# Nanobody variants against phosphoribosylformylglycinamidine synthase 2

The target was the phosphoribosylformylglycinamidine synthase 2 protein from Alphaproteobacteria.

Target sequence: MHMMRIITLLTLFFLIFPNQTFAQINIEKGKVVYFFKNECKDIEGAMKKYEKLFEYQFKNQPKPQVSRCGRLNDGMMGCVVVTNSVEDYEANVAWQENDDQWNTLIREGWRVCEVDDFGFQLDILRLE

Starting nanobody sequence: EVQLVESGGGVVQPGGSLRLSCAASGFTLKFYNLYWYRQAAGIERELIASIDVDGITKYADSVKGRFTISRDNSENTMYLQMNSLRAEDTGLYYCVKPSFVRLLDNSDGLVWGQGTLVTVSS

Co-folded model of the target and the binder:
Amino acid sequence: MHMMRIITLLTLFFLIFPNQTFAQINIEKGKVVYFFKNECKDIEGAMKKYEKLFEYQFKNQPKPQVSRCGRLNDGMMGCVVVTNSVEDYEANVAWQENDDQWNTLIREGWRVCEVDDFGFQLDILRLE
Amino acid sequence: EVQLVESGGGVVQPGGSLRLSCAASGFTLKFYNLYWYRQAAGIERELIASIDVDGITKYADSVKGRFTISRDNSENTMYLQMNSLRAEDTGLYYCVKPSFVRLLDNSDGLVWGQGTLVTVSS
């Protein structure tokens, strides 16, 4: 009688709590994260411009890179860039320095923020 | 490789003129704000002139009205026209561009040329 009640209760417990599959957020060892921070008068407008820039980068840059921007708690704009290595980032920058359309698109974002090429802070994080 | 090479420095008398050139390679000049710095002996480097991508110029008070920055994007070259030179203009003159690669080596975020020496002597 005691054992039968315990077994029934455990069986019911598993039926009440269905298995759930959660998407796993992957943060891979060895990636390099570049965090850019700047003042921006119109963050929403700048993010719209940067979405076009990031789409263009994704289609045209020589090495894999992911970029996303958002709002910081202090009211500044922040952008995260991730590459597989520093060398990949350097190859992408070398391409950017000679690409007309990339330079047109990045400057559209800078104009919305009213910043120049000196208006950015950078932190680099190597994921260990 | 990204390089900036200054030329046109030399010895000149007070009141004279010089034109400095900055030849760029490894990048497209027209996309960058560009800068001239100078350094007198024993003094920190001084920003003296800038030109943005839209052609808007700014000058330090010490050179305003005497110096003119310009760019020729078709030749990938920047210039500094220096008129009415004074003894205090003596120094090493650098052309400078910002760099996104600065982000990787904790430099000051600038690519510097080697400098060209200007000597104004009586």
């Amino acid at each position: 009688m005691h054992m039968m009640r315990i077994i029934t209760l455990l069986t019911l417990f598993f039926l009440i709590f269905p298995n759930q599959t959660f998407a796993q957020i992957n943060i891979e060892k060895g990636k390099v994260v570049y965090f850019f921070k700047n003042e921006c008068k119109d963050i929403e407008g700048a993010m719209k411009k940067y979405e076009k820039l990031f789409e263009y980068q994704f289609k045209n840059q020589p090495k894999p890179q992911v970029s996303r921007c958002g709002r910081l708690n202090d009211g500044m704009m922040g952008c995260v860039v991730v590459t597989n290595s520093v060398e990949d980032y350097e190859a992408n920058v070398a391409w950017q320095e000679n690409d007309d359309q990339w330079n047109t698109l990045i400057r559209e974002g800078w104009r919305v923020c009213e910043v120049d090429d000196f208006g950015f802070q950078l932190d680099i994080l190597r994921l260990e | 490789e990204v390089q900036l090479v200054e030329s046109g420095g030399g010895v000149v008398q007070p009141g004279g003129s010089l034109r400095l050139s900055c030849a760029a390679s490894g990048f497209t000049l027209k996309f960058y704000n560009l800068y001239w710095y100078r350094q007198a002996a024993g003094i920190e480097r001084e920003l003296i002139a800038s030109i943005d991508v839209d052609g808007i110029t700014k000058y330090a008070d010490s050179v305003k009205g005497r110096f003119t920055i310009s760019r020729d994007n078709s030749e990938n070259t920047m210039y500094l026209q220096m008129n009415s030179l004074r003894a205090e203009d003596t120094g090493l003159y650098y052309c400078v561009k910002p760099s996104f690669v600065r982000l990787l080596d904790n430099s000051d975020g600038l690519v510097w040329g080697q400098g060209t020496l200007v000597t104004v002597s009586s």

All structures and binding effects were computed rather than measured, and may be in error.

## CDR3 and CDR2 beside the target helices

The first design changed binder lysine 97 to histidine in CDR3 (numbering is sequential along each chain). The lysine formed a salt bridge with target Glu97. The replacement was predicted to leave binding essentially unchanged. Histidine only grazed that glutamate, but binder Ser99 gained a hydrogen bond to it, while binder Phe31 and Val101 reached target Asn98 and Phe36, respectively. These gains may have offset the lost charge pair, and the starting sequence remained the running best.

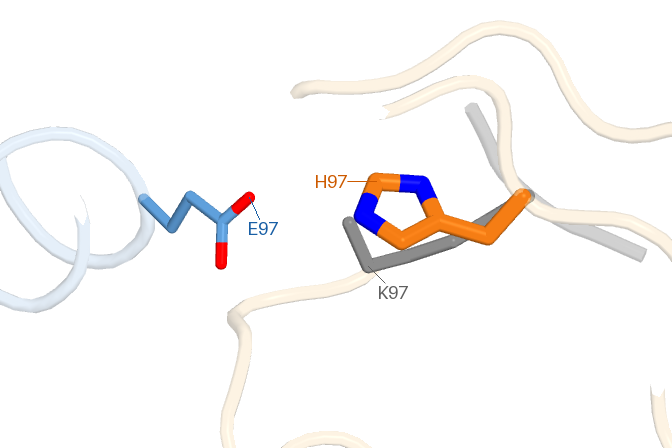
Lysine 97 to histidine, with the old side chain in gray, the new one in orange and target Glu97 in blue. Each close-up shows one of several predicted models, with close polar atoms joined by dashes; some don't hold up in repeat predictions, and the text doesn't count them.

In CDR2, changing valine 53 to leucine lengthened a side chain that lay at the edge of target Arg107. For this variant, the computed strength of binding persisted. Leucine made the same marginal contact, so its extra carbon apparently found nothing to bury against, and it was not kept.

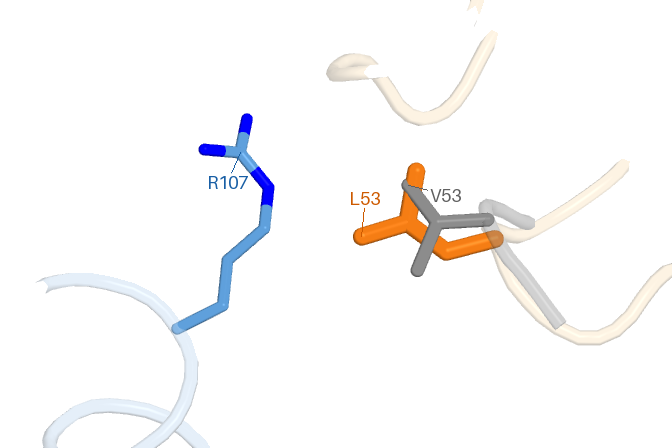
Valine 53 to leucine beside target Arg107.

Changing phenylalanine 100 to glycine removed a CDR3 ring that rested on target Trp110. With this replacement, the complex was expected to form more readily, and the design became the running best. The glycine made a backbone-to-backbone hydrogen bond with target Asp117, and binder Val101 now met target Phe36 and hydrogen-bonded through its backbone to target Tyr89. Target Asn98 gained contact with binder Phe31 but lost its bond to binder Gly26. Less bulk and greater backbone freedom probably let the loop settle into a better fit.

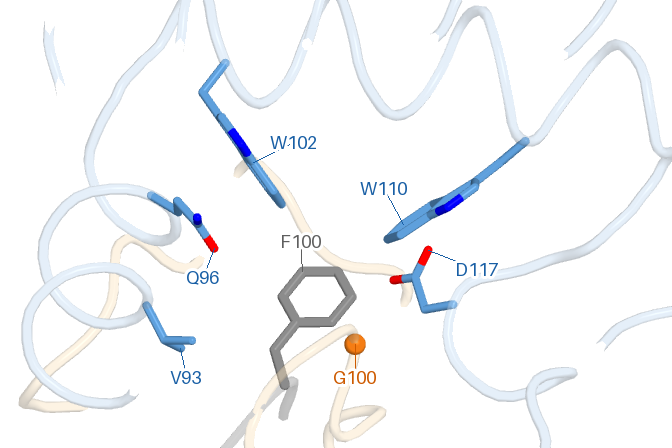
Phenylalanine 100 to glycine among target Val93, Trp102, Trp110 and Asp117.

## CDR1 and the flanks of CDR3

On the Gly100 background, phenylalanine 31 to tyrosine was combined with leucine 103 to phenylalanine. In CDR1, Phe31 lay across target Glu97 through Asp100 and Asn103; in CDR3, Leu103 contacted target Tyr34, Tyr89 and Ile124. The pair left modelled binding about the same and was not retained. The tyrosine hydrogen-bonded to target Asp100 but covered less of the surrounding surface, and the new phenylalanine exchanged target Tyr34 for Leu122. Both positions seemed to trade contacts without a net gain.

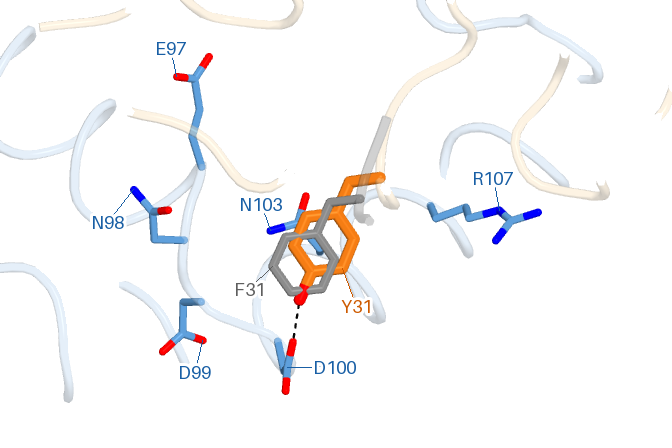
Phenylalanine 31 to tyrosine against target Glu97 through Asp100, Asn103 and Arg107.

The next design changed proline 98 to leucine and leucine 110 to isoleucine, on opposite flanks of CDR3. Both original residues leaned on target Phe118, and the proline also met target Asp117. Predicted binding strength shrank sharply, and the design was set aside. No reliable bound arrangement emerged from which to read new contacts. Losing the rigid proline may have disturbed the loop, although the effect of the isoleucine could not be separated.

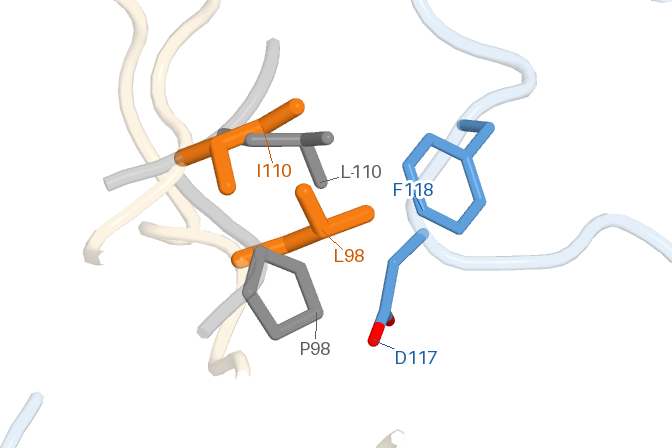
Proline 98 to leucine and leucine 110 to isoleucine near target Asp117 and Phe118.

Changing phenylalanine 31 to serine removed the CDR1 ring that spanned target Glu97 through Asp100 and Asn103. The complex was predicted to form less readily, so phenylalanine stayed. The binder could not be placed with confidence. Since tyrosine had been tolerated here, this polar patch plausibly needed the broad cover of a ring, which a small hydroxyl side chain could not supply.

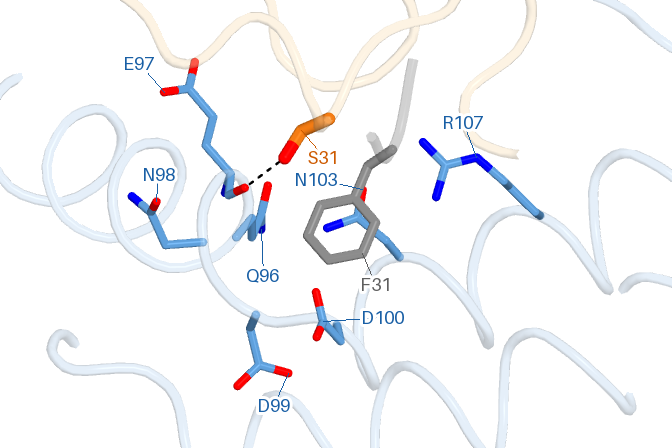
Phenylalanine 31 to serine with target Gln96 through Asp100, Asn103 and Arg107.

In CDR3, changing glycine 109 to glutamate added a charged side chain where the binder only brushed target Phe118. The replacement greatly weakened predicted binding and was dropped. The bound geometry was too uncertain for contacts to explain the loss. The loop may have required the backbone freedom of glycine, or an added negative charge may have suited this acidic region of the target poorly.

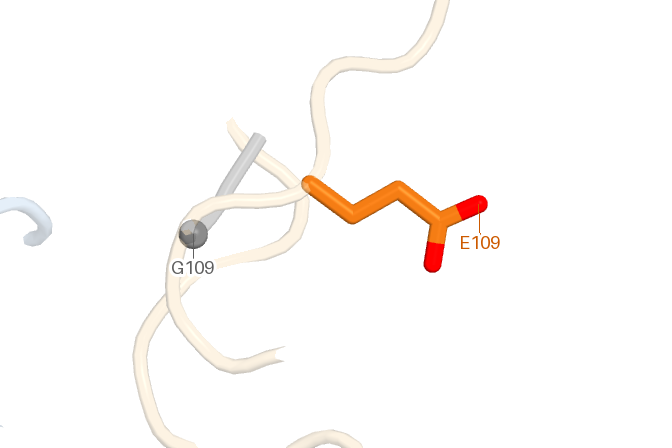
Glycine 109 to glutamate, with no target residue near enough to be drawn.

## Contacts around target Arg107, Asp117 and Phe118

Valine 53 to aspartate was paired with valine 101 to leucine. The CDR2 valine lightly touched target Arg107 and Arg111, while the CDR3 valine sat against target Phe36, Val93 and Trp102. For this variant, computed binding strength held roughly steady, and the running best did not change. The aspartate formed a salt bridge with target Arg107, and the leucine reached target Phe120 while leaving Val93. Among other shifts, target Asp117 gained a hydrogen bond from binder Asn33 and lost the one from binder Gly100. The salt bridge may have done little more than repay the cost of drawing its charges out of water.

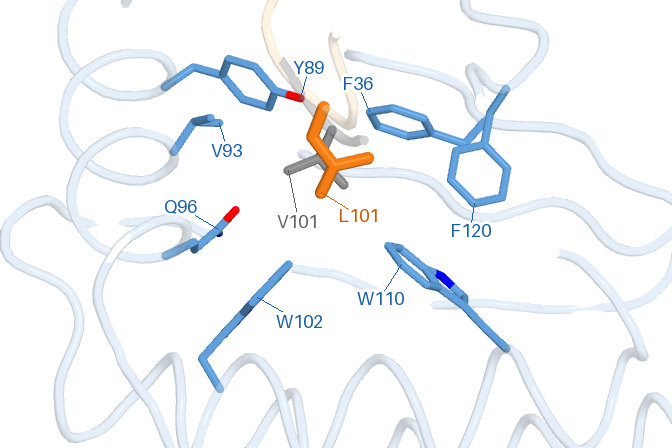
Valine 101 to leucine among target Phe36, Tyr89, Val93, Trp102 and Phe120.

A CDR1 design changed phenylalanine 27 to leucine and asparagine 33 to proline. The phenylalanine lay against target Glu97, and the asparagine skimmed target Asp116 and Asp117. The complex was expected to form about as readily, and neither replacement was kept. The leucine only brushed target Asn98, whereas the proline and binder Tyr32 both met target Phe118. Binder Tyr35 left that ring, and target Glu97 lost its salt bridge to binder Lys97 and its backbone bond to binder Thr28. Gains and losses appeared to cancel.

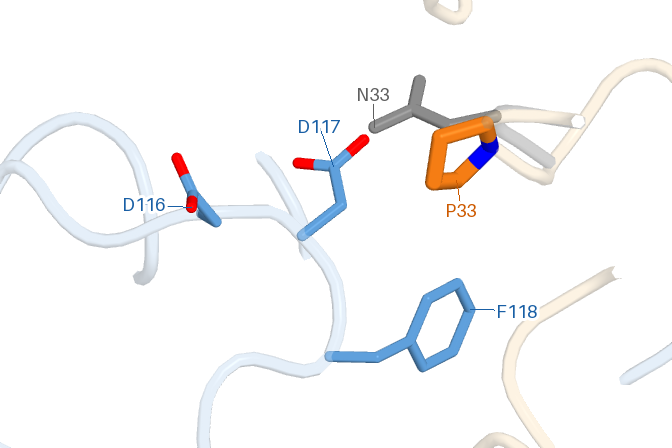
Asparagine 33 to proline beside target Asp116, Asp117 and Phe118.

At the same positions, phenylalanine 27 to glutamine and asparagine 33 to tyrosine again replaced the ring on target Glu97 and the amide near target Asp116 and Asp117. Together they weakened modelled binding and were discarded. The glutamine hydrogen-bonded to target Glu97, and the tyrosine lay along both aspartates, with a backbone bond to target Asp117. However, binder Thr28 lost its hydrogen bonds to both target Glu97 and Asn98. Loss of that anchor may have outweighed the new contacts, though neither replacement could be blamed alone.

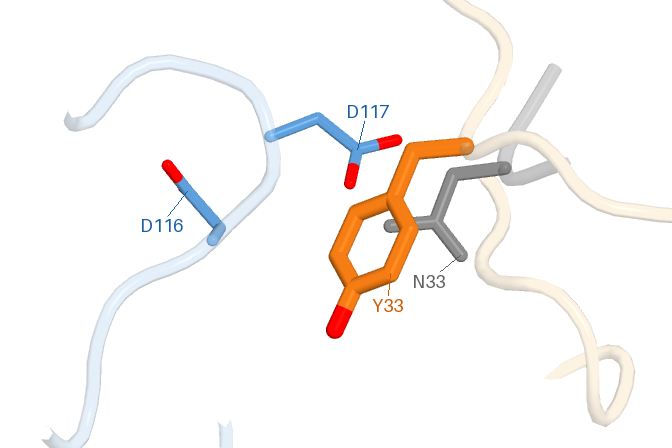
Asparagine 33 to tyrosine beside target Asp116 and Asp117.

Proline 98 to asparagine was then combined with glycine 109 to alanine. The proline rested on target Asp117 and Phe118, and the glycine lay at the margin of the latter. Predicted binding strength fell steeply, and the running best stood. No dependable model of the complex resulted. As with the earlier replacements at these positions, a change in the shape of CDR3 was a reasonable but unproven explanation.

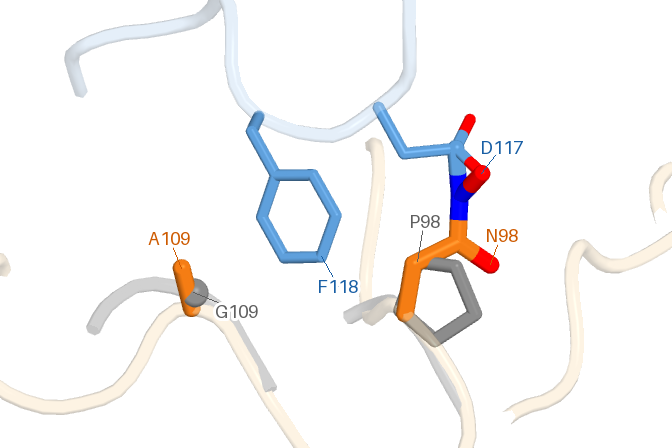
Proline 98 to asparagine and glycine 109 to alanine near target Asp117 and Phe118.

Changing valine 53 to tyrosine placed a ring where CDR2 had made glancing contact with target Arg107 and Arg111. The complex was predicted to form about as readily, so valine was retained. The ring did settle against target Arg107. With leucine, aspartate and tyrosine all appearing in neutral designs, this position was probably a tolerant edge of the interface.

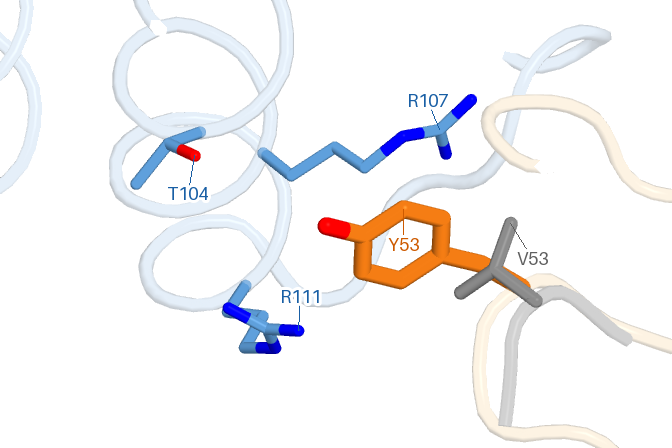
Valine 53 to tyrosine with target Thr104, Arg107 and Arg111.

## The target's aromatic cluster and Glu97

Changing valine 101 to phenylalanine enlarged the CDR3 residue that contacted target Phe36, Val93 and Trp102. The replacement strengthened predicted binding and joined Gly100 in the running best. Phenylalanine kept those contacts and the backbone bond to target Tyr89, and extended to target Trp110 and Phe120. Binder Arg102 shifted from target Val93 toward Glu97, binder Gly26 regained its bond to target Asn98, and binder Gly100 lost its bond to target Asp117. The ring likely filled this aromatic cluster more completely than valine or leucine had.

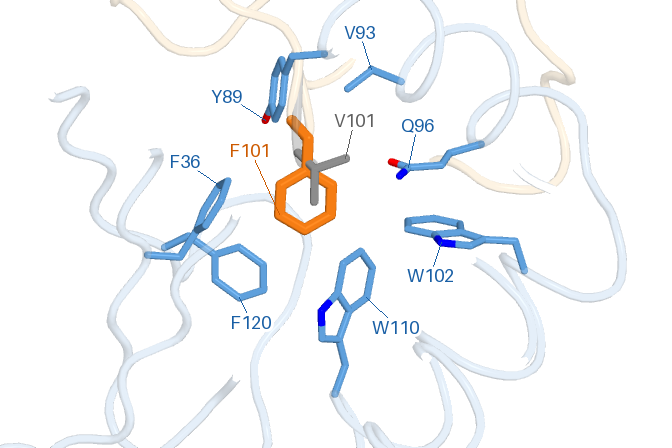
Valine 101 to phenylalanine among target Phe36, Tyr89, Val93, Trp102, Trp110 and Phe120.

At the adjacent CDR3 position, changing arginine 102 to asparagine removed a side chain that ran along target Glu97 and formed a salt bridge with it. For this variant, computed binding strength shrank, and arginine was kept. Asparagine scarcely reached target Val93 and Glu97. Binder Gly26 also lost its bond to target Asn98, and binder Leu110 left target Phe118. The short, neutral amide presumably lacked the reach and charge to engage the glutamate.

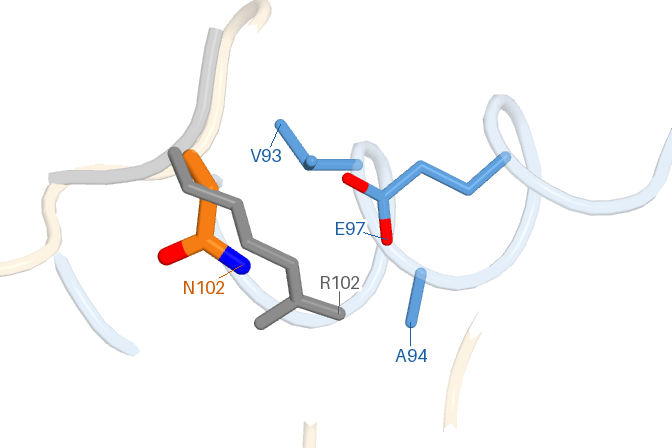
Arginine 102 to asparagine near target Val93, Ala94 and Glu97.

In CDR1, tyrosine 32 to phenylalanine was paired with tyrosine 35 to methionine. The first tyrosine rested on target Glu97 and hydrogen-bonded to it, and the second contacted target Phe118. With both replacements, the complex was expected to form more readily, and this design became the running best. Each new residue kept its predecessor's packing partner, while the hydrogen bond disappeared, so the contacts did not explain the gain. Burying fewer hydroxyl groups may have helped, but neither replacement was tested alone.

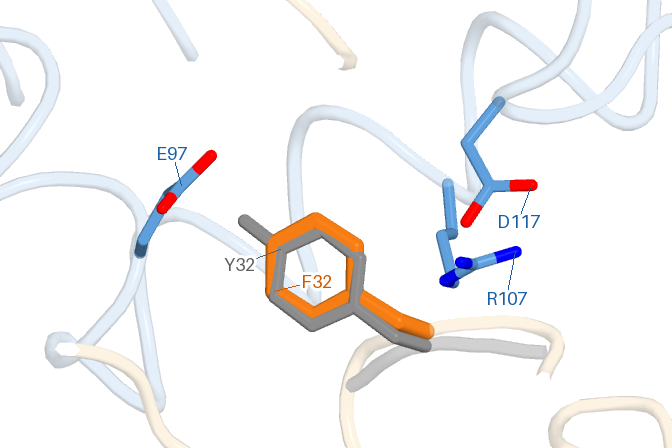
Tyrosine 32 to phenylalanine with target Glu97, Arg107 and Asp117.

Changing phenylalanine 32 to histidine put a smaller, more polar ring at the CDR1 position lying against target Glu97. The replacement weakened modelled binding and was not carried forward. Histidine still met the glutamate, but neighbouring binder Phe31 lost contact with target Asn98. A preference for a nonpolar ring here would fit the results for tyrosine, phenylalanine and histidine alike.

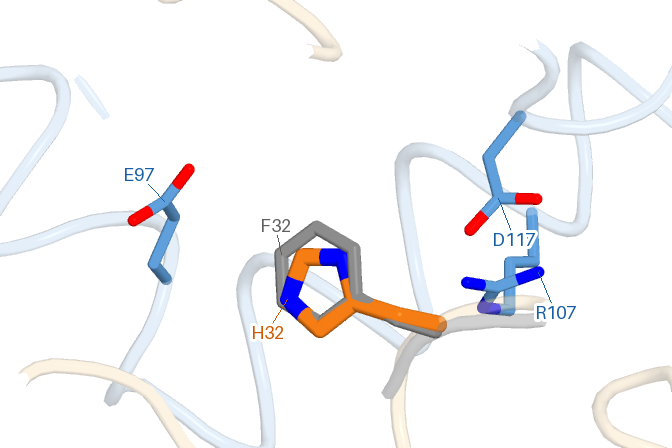
Phenylalanine 32 to histidine with target Glu97, Arg107 and Asp117.

## The interface as a whole

The best design overall carried tyrosine 32 to phenylalanine, tyrosine 35 to methionine, phenylalanine 100 to glycine and valine 101 to phenylalanine. Its predicted binding was far better than that of the starting nanobody, and its interface was modelled with confidence.

Final nanobody sequence: EVQLVESGGGVVQPGGSLRLSCAASGFTLKFFNLMWYRQAAGIERELIASIDVDGITKYADSVKGRFTISRDNSENTMYLQMNSLRAEDTGLYYCVKPSGFRLLDNSDGLVWGQGTLVTVSS

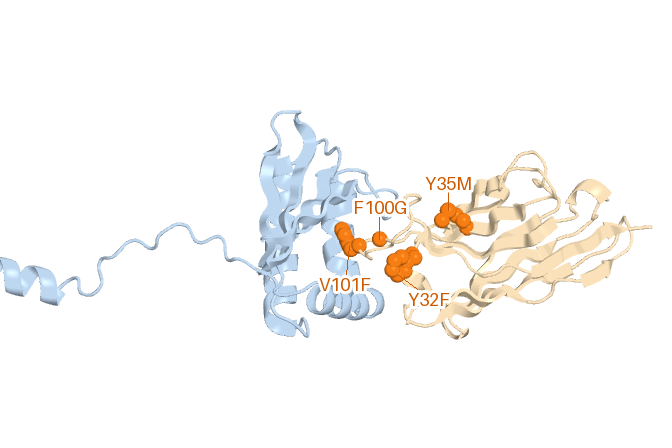
The final complex, with the target in pale blue, the binder in pale orange and side chains that differ from the start as orange spheres.

In CDR3, the predictions favored glycine at binder position 100 followed by a large aromatic residue at 101, set among target Phe36, Trp102, Trp110 and Phe120. Hydrophobic binder Leu103 covered target Tyr34, Tyr89 and Ile124. A long, positive side chain at binder position 102 was preferred opposite target Glu97, whereas the salt bridge from binder Lys97 appeared dispensable.

In CDR1, they favored an aromatic ring at position 31, intact hydrogen bonding by Thr28, and the nonpolar pair Phe32 and Met35 against target Glu97 and Phe118. They disfavored serine at binder position 31, histidine at 32, asparagine at 102, and glutamine at 27 combined with tyrosine at 33, while added contacts at 53 brought no evident benefit. The largest predicted losses came in designs that altered binder Pro98, Gly109 or Leu110, so these flanks of CDR3 appeared best left intact, although only Gly109 was varied on its own.